Student: The target is the threonine transporter from Acinetobacter: MEVGLRSLALLVAGYPKVFDLNHLVLFDFIAIHTEQFGGLKNLHPENRYHNTELLVRRPIISEGLRLFAIKGLIETKVTCTGFVYTAGESSQFFLTALSSDYIKSLNERCDWVIEKYGEYTYSELRAEINNIFEEWIEEFNSDIDGKKL

The starting minibinder is: QNYYSEGSLERDAYETFDSFRDNIDEKMSSDDEEVRFRFAVQYYNLARVVGDNDEALNILERVKDLDEESLLERIKKMTGKSVDELIEIVKAD

A model of the two together, with the target as the first chain:
Amino acid sequence: MEVGLRSLALLVAGYPKVFDLNHLVLFDFIAIHTEQFGGLKNLHPENRYHNTELLVRRPIISEGLRLFAIKGLIETKVTCTGFVYTAGESSQFFLTALSSDYIKSLNERCDWVIEKYGEYTYSELRAEINNIFEEWIEEFNSDIDGKKL
Amino acid sequence: QNYYSEGSLERDAYETFDSFRDNIDEKMSSDDEEVRFRFAVQYYNLARVVGDNDEALNILERVKDLDEESLLERIKKMTGKSVDELIEIVKAD
């Protein structure tokens, strides 16, 4: 449920644009780590295993999209390159029922991600994440290399 | 520290659903069609998200029993499906 609701928030933020799974996986990663991308403070505690996090979340996001499509909150379209997703008509309406500080903070971050990166290609998104990911890995590796020098 | 944990959004969904369920009779008894429409659609979706298909059917049957053409058409326009179609989808799930 958690990841499916996060994917829904991203799709609502991007409505009426459609996105494939690859974009949504990278948007979800950026939305959780907005601070590293020059955005708002992170919602969740920072951790050292970003590559593991990204790999683990892809199948979970895929299942969440499928389940929410069955429930009528996500629309699925078939294209020549695969499935694309969009928010259903009632999904923004559904999200307005949720009033916690967490959902408000999440929606702010989803809006920020879509505003900044919504027009990026998958290759451009990967390049952006690889720069942050490489910086993160190099910073960790620099500690090790510094001890060798 | 402004950190949340995994499960915070799930808890929010369950708490919101419980709050809405406590208000069904009040909201669906309103003489304002907008209040009935908003609540019916939001409660249906909350019930589906939390996996309470009995409550999803409960609100759909209430709307059907009201038998208000304007309300039924608004729900069909918003969801893309008639109330009867939604009932069959929930029963098949």
């Amino acid at each position: 449920m958690e990841v499916g609701l996060r994917s829904l928030a991203l799709l609502v933020a991007g409505y009426p644009k459609v996105f494939d799974l690859n974009h949504l996986v990278l948007f979800d990663f950026i939305a959780i780590h907005t601070e590293q991308f020059g955005g708002l403070k992170n919602l969740h505690p920072e951790n050292r295993y970003h590559n593991t996090e990204l790999l683990v979340r892809r199948p979970i996001i895929s299942e969440g999209l499928r389940l929410f499509a069955i429930k009528g909150l996500i629309e699925t379209k078939v294209t020549c390159t695969g499935f694309v997703y969009t928010a259903g008509e009632s999904s923004q309406f559904f999200l307005t029922a949720l009033s916690s500080d967490y959902i408000k903070s999440l929606n702010e971050r989803c809006d920020w991600v879509i505003e900044k990166y919504g027009e990026y290609t998958y290759s451009e998104l990967r390049a952006e994440i690889n720069n942050i990911f490489e910086e993160w890995i190099e910073e960790f590796n620099s500690d090790i290399d510094g001890k060798k020098l | 520290q402004n950190y949340y944990s995994e499960g915070s959004l799930e808890r929010d969904a369950y708490e919101t659903f419980d709050s809405f369920r406590d208000n069904i009779d009040e909201k669906m008894s309103s003489d304002d069609e907008e209040v009935r429409f908003r609540f019916a659609v939001q409660y249906y979706n909350l019930a589906r998200v939390v996996g309470d298909n009995d409550e999803a059917l409960n609100i759909l049957e209430r709307v059907k029993d009201l038998d208000e053409e304007s309300l039924l058409e608004r729900i069909k326009k918003m969801t893309g499906k008639s109330v009867d179609e939604l009932i069959e989808i929930v029963k098949a799930d």

Tutor: All structures and binding outcomes here are computed estimates, and none has been measured.

Student: The binder's Q42, in helix 2, rests against target F93 and A97 and hydrogen-bonds to T96 and the F93 backbone. How would Q42L fare against the starting design, our reference?

Tutor: Likely worse, by prediction. Leucine keeps the packing but cannot make those hydrogen bonds, which probably explains the loss.

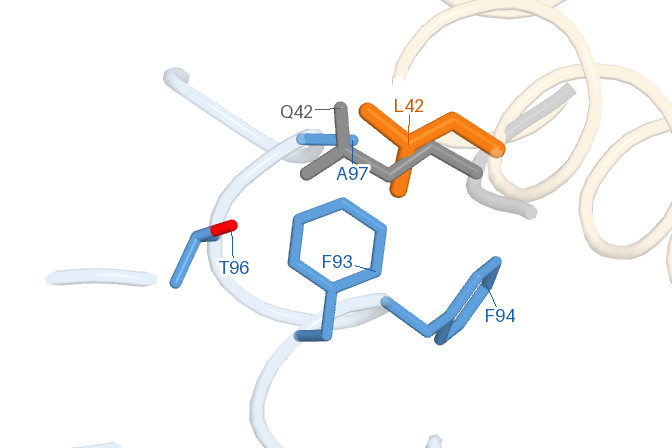
Q42L beside target F93, T96 and A97, with the old side chain gray, the new one orange and target residues blue. Only one of the repeated predictions is pictured each time, with dashes for its possible hydrogen bonds; some don't hold up in repeat predictions, and the text doesn't count them.

Student: In helix 2, R48 contacts target K71, a like charge, and V50 grazes target M1. Tell me if Q42I, R48Y and V50N together compromise binding.

Tutor: Yes, predicted binding suffers badly. No reliable bound arrangement emerges, so no single swap can be blamed.

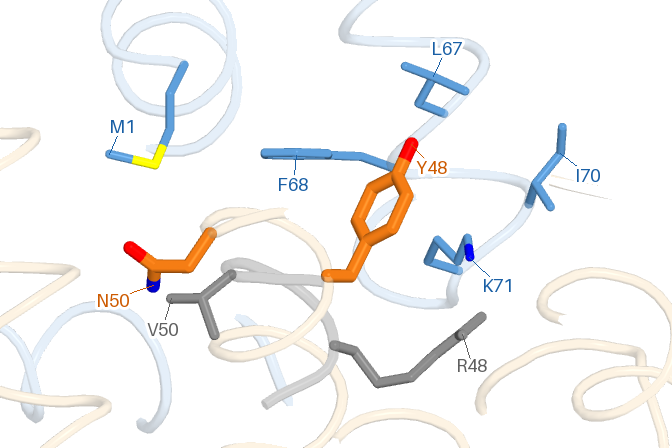
R48Y and V50N near target M1, F68, I70 and K71.

Student: A13, in helix 1, only brushes target M1, L5 and L98. Which way does affinity move with A13L?

Tutor: Predicted affinity stays about put. Leucine reaches target M1 and F94, but binder E6 loses its salt bridge to target R6 and L9 its backbone hydrogen bond to target E2. Gains and losses may cancel, and A13 stays.

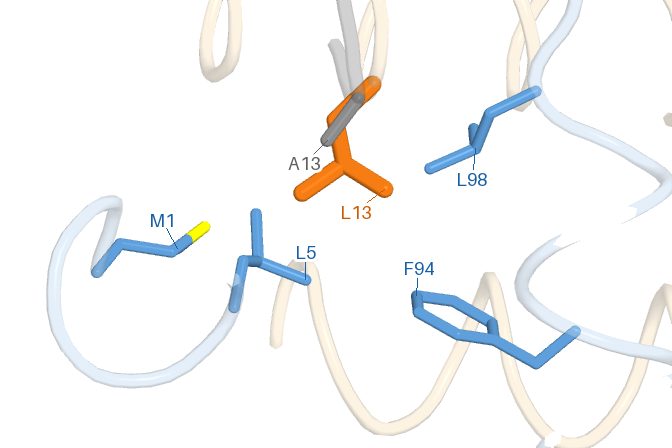
A13L among target M1, L5, F94 and L98.

Student: Loop residue Y3 lightly touches target N42 through P45. Does Y3L, combined with A13Y and Q42I, weaken or strengthen the association?

Tutor: It weakens it greatly in the prediction. Y13 packs against target M1, L5, F94 and L98, but I42 lacks glutamine's hydrogen bonds, and the same E6 and L9 links vanish. Any of these could contribute.

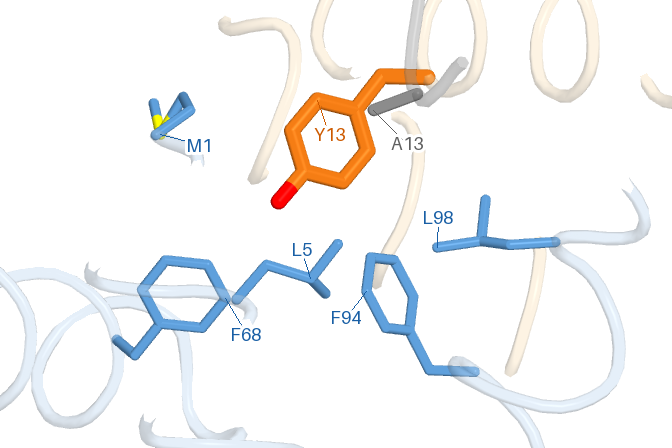
A13Y amid target M1, L5, F68, F94 and L98.

Student: G7 skims target E2, L9 nestles against target L5, Y102 and I103, and R38 leans on target F93. How would the binder fare with G7A, L9K and R38H?

Tutor: Likely far worse, with no dependable complex predicted. Putting lysine's charge into a hydrophobic patch is a plausible cause, though this step doesn't isolate it.

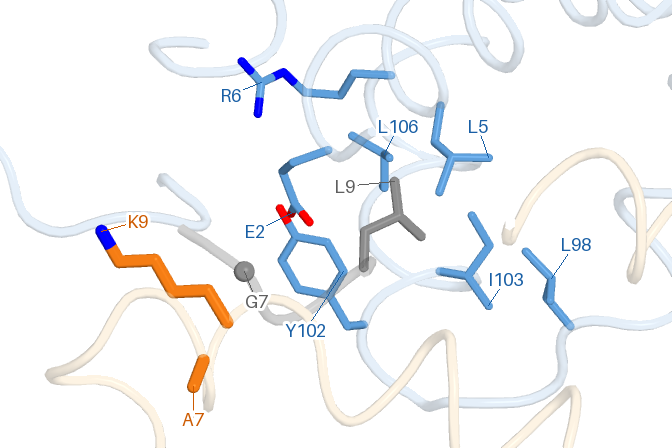
L9K and G7A, overlaid on the reference pose, near target E2, L5, Y102 and I103.

Student: V49, in helix 2, sits against target M1, F68 and F94. Does V49Q compromise binding?

Tutor: Yes, severely, according to the prediction, which finds no convincing way to dock it. A longer, polar side chain probably fits poorly among those greasy residues.

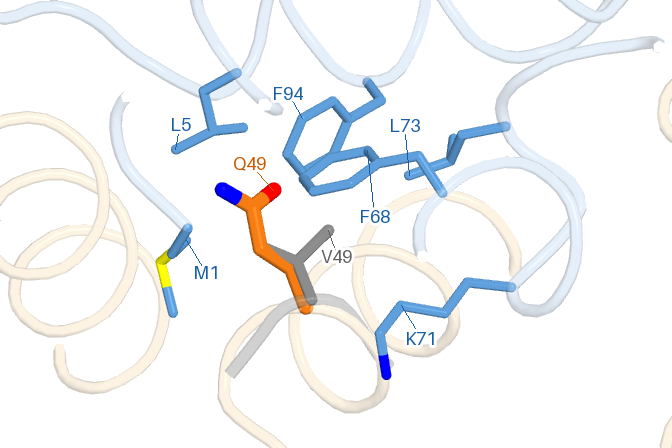
V49Q, overlaid on the reference pose, near target M1, F68 and F94.

Student: S8, early in helix 1, touches target Y102. Where does affinity go with S8L?

Tutor: Upward, as predicted, so this becomes the reference. L8 keeps the Y102 contact and adds a backbone hydrogen bond to target E2, while binder L9 gains contact with target E2 and L106. Leucine likely covers the aromatic ring better, outweighing the loss of E6's salt bridge.

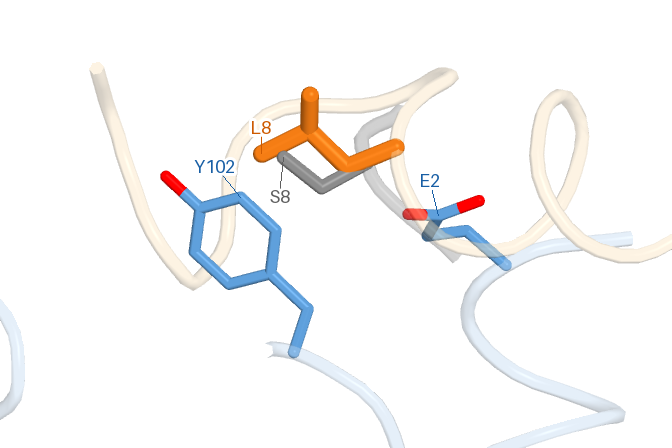
S8L beside target E2 and Y102.

Student: N45, in helix 2, contacts target L73 and F94 and hydrogen-bonds to target S90. Does N45H weaken or strengthen the association?

Tutor: It strengthens the modelled association, and the reference now carries S8L and N45H. Histidine keeps the same partners, so the contacts alone don't explain the gain. Its ring may pack better while still hydrogen-bonding.

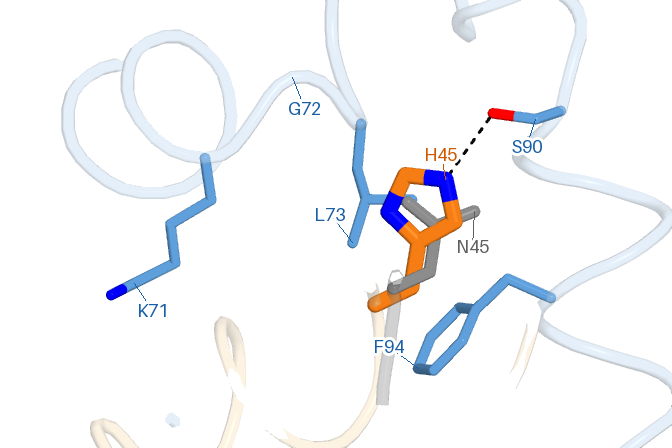
N45H near target L73, S90 and F94.

Student: At the binder's ends, Q1 grazes target P45 and D93 grazes target I70. How would Q1K and D93A fare alongside V49Y, in that greasy patch?

Tutor: Far worse than the reference, the prediction says. Neither end residue holds a steady contact. Y49 additionally reaches target L5, but binder L8 leaves target Y102 and L9 loses its hydrogen bond to target E2. The bulky ring may displace helix 1, though the other swaps cloud the picture.

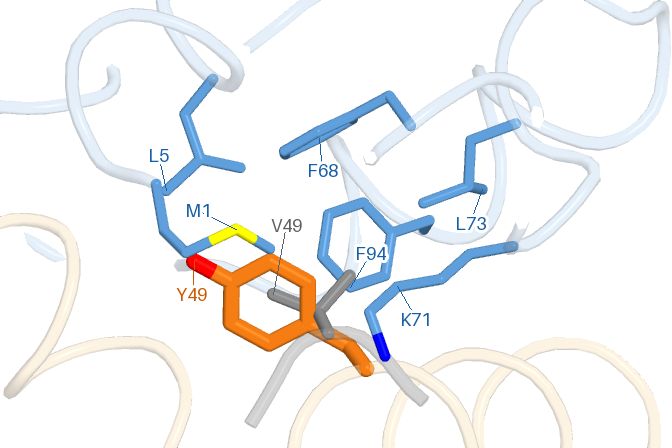
V49Y among target M1, L5, F68 and F94.

Student: D12, in helix 1, lies against target L98 and S100 and hydrogen-bonds to the serine. Tell me if D12L compromises binding.

Tutor: Yes, predicted binding drops. Leucine extends to target I103 but forfeits the hydrogen bond, apparently a poor trade in this setting.

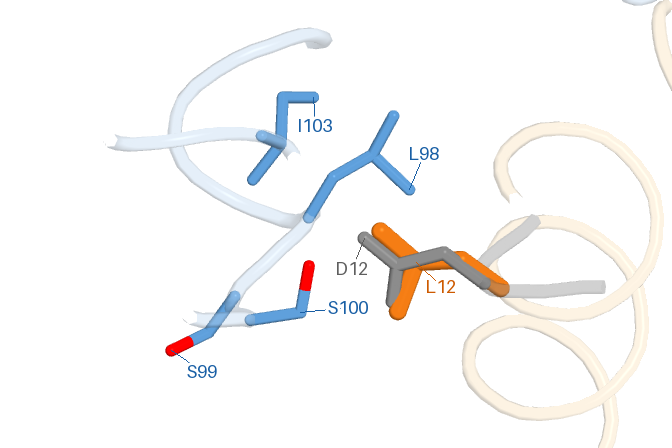
D12L beside target L98, S100 and I103.

Student: E10, in helix 1, touches target M1 and makes a backbone hydrogen bond to target E2. Which direction does affinity take with E10H, D12M and R38Q?

Tutor: Steeply downward in the prediction. Q38 still touches target F93, and M12 meets target S100 and I103, but H10 makes no lasting contact. Binder L8 and L9 also lose their hydrogen bonds to target E2, suggesting that the start of helix 1 slips.

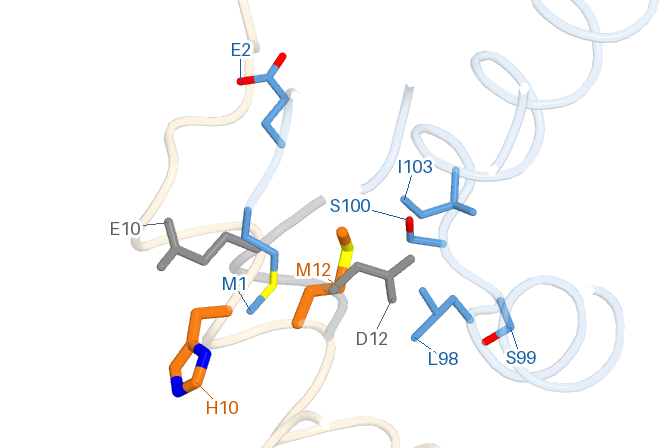
D12M and E10H near target M1, E2, S100 and I103.

Student: Q42 still hydrogen-bonds to target T96 and the F93 backbone. Does Q42E weaken or strengthen the association?

Tutor: It is predicted to weaken it greatly. Glutamate keeps the packing against target F93 and A97 but loses the hydrogen bonds. It has glutamine's shape without the amide donor, and its charge probably adds a cost on this nonpolar surface.

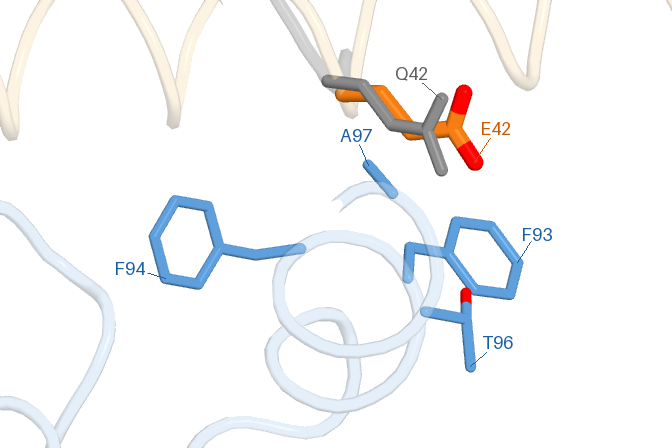
Q42E beside target F93, T96 and A97.

Student: L8 covers target Y102, L9 reaches from target E2, L5 and R6 to Y102, I103 and L106, and K77 in helix 4 skims target E89. How would L8F, L9T and K77R fare?

Tutor: Likely worse, as modelled. F8 stays on Y102 and R77 remains marginal, but T9 retains only E2 and L5. Threonine seems too small for the patch, although the swaps aren't separated.

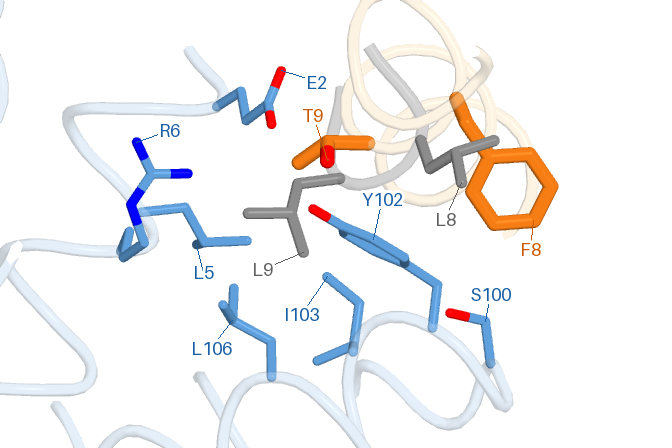
L9T and L8F near target E2, L5, Y102, I103 and L106.

Student: E10, D12 and R38 still contact target M1, S100 and F93, respectively. Do E10R, D12Q and R38W together compromise binding?

Tutor: Yes, predicted binding falls sharply. No trustworthy complex emerges, so there are no contacts to single out a cause.

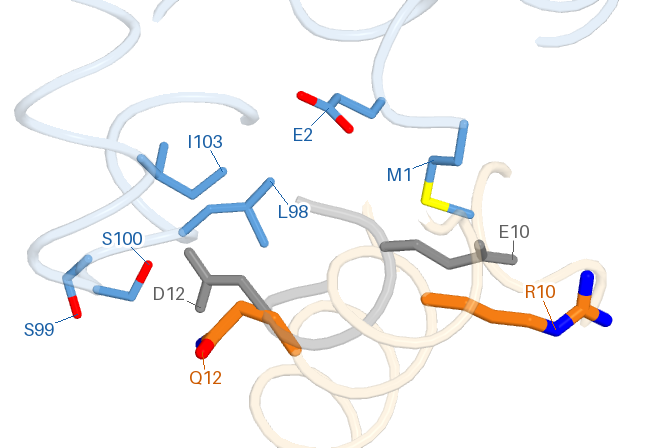
D12Q and E10R near target M1, E2, L98 and S100.

Student: E10 sits by target E2, another acid. Which way does affinity move with E10R alone?

Tutor: Far downward, by prediction, despite the opposite charges. Arginine still touches target M1, but binder positions 8, 9 and 10 all lose their backbone hydrogen bonds to E2. Glutamate may stabilize the helix's first turn, where negative charge is generally favorable, keeping that backbone aligned with the target.

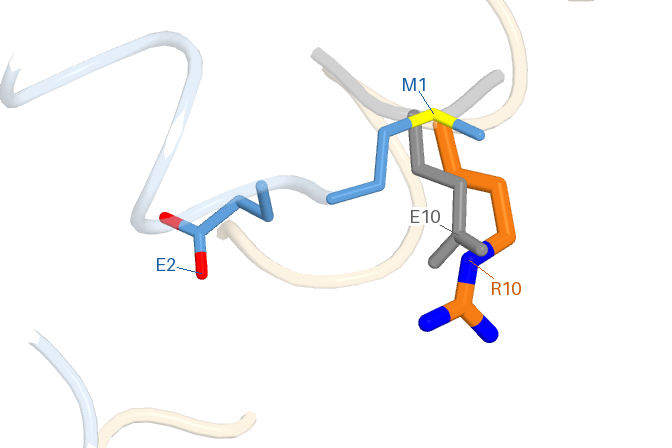
E10R beside target M1 and E2.

Student: Q1 brushes target P45, D12 hydrogen-bonds to target S100, and R48 hydrogen-bonds to target I70 and K71. Does combining Q1S, D12L and R48F weaken or strengthen the association?

Tutor: It strengthens it in the prediction, and all three join the reference. S1 grazes target K41, L12 spreads across target L98, S99, S100 and I103, and F48 keeps the packing and backbone bond with K71 without a positive charge. Binder Y3 and Y4 also gain contacts with the target's N42 to H44 loop. Since D12L alone is unfavorable, the gain presumably involves the other swaps or their combination.

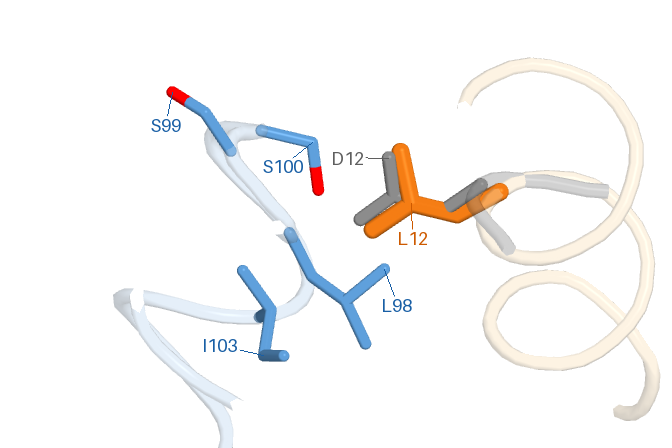
D12L against target L98, S99, S100 and I103.

Student: T16, in helix 1, rests on target L98. How would the binder fare with T16M?

Tutor: Far worse than the reference, it is predicted. Methionine still meets L98, and binder D93 gains a salt bridge to target K71, but binder Y3 loses target N42, H44 and P45. The longer side chain may shift the binder, though the local contacts offer no clear explanation.

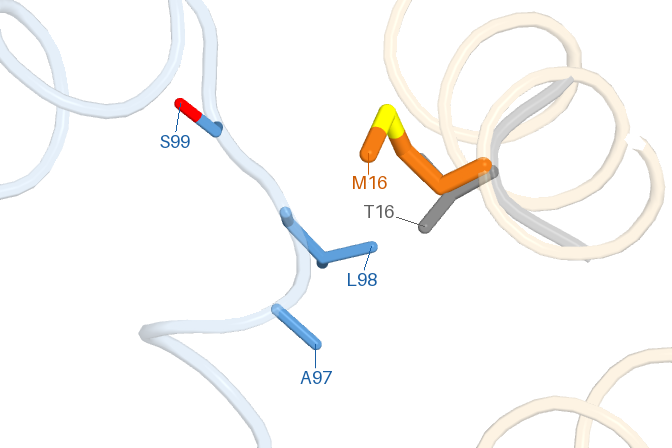
T16M near target A97, L98 and S99.

Student: Which design comes out best overall?

Tutor: The one carrying Q1S, S8L, D12L, N45H and R48F, predicted to bind far better than the start: SNYYSEGLLERLAYETFDSFRDNIDEKMSSDDEEVRFRFAVQYYHLAFVVGDNDEALNILERVKDLDEESLLERIKKMTGKSVDELIEIVKAD

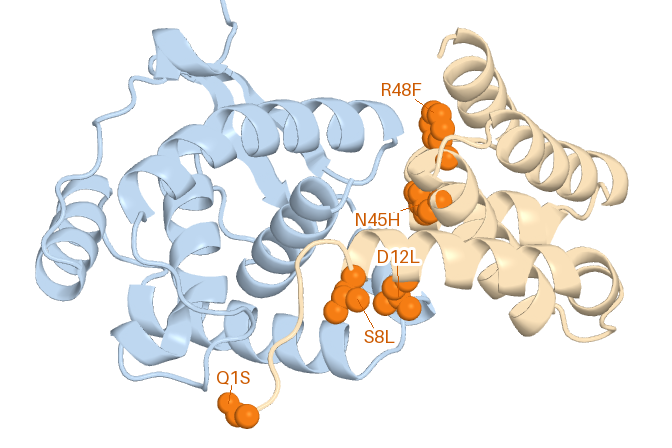
The final complex, with the target pale blue, the binder pale orange and side chains that differ from the start as orange spheres.

Student: So what does this target want from a binder?

Tutor: The predictions favor a hydrophobic face on two helices, held by well-placed hydrogen bonds. In binder helix 1, they favor leucines at 8 and 9 against target Y102 and its nonpolar neighbors, glutamate at 10, and backbone hydrogen bonds from that turn to target E2. Threonine is preferred over methionine at 16, and the loop's Y3 and Y4 lie along the target around L43.

In helix 2, they favor glutamine at 42 for target F93 and T96, histidine at 45 for target S90, L73 and F94, and compact valine at 49 against target M1 and F68. Leucine at 12 and phenylalanine at 48 are supported only in combination with each other and serine at 1.

They argue against removing the amide at 42, putting arginine at 10 or glutamine at 49, and, less certainly, shrinking or charging 9. Extra bulk at 13, 16 or 49 brings no predicted benefit, and each time comes with lost contacts elsewhere.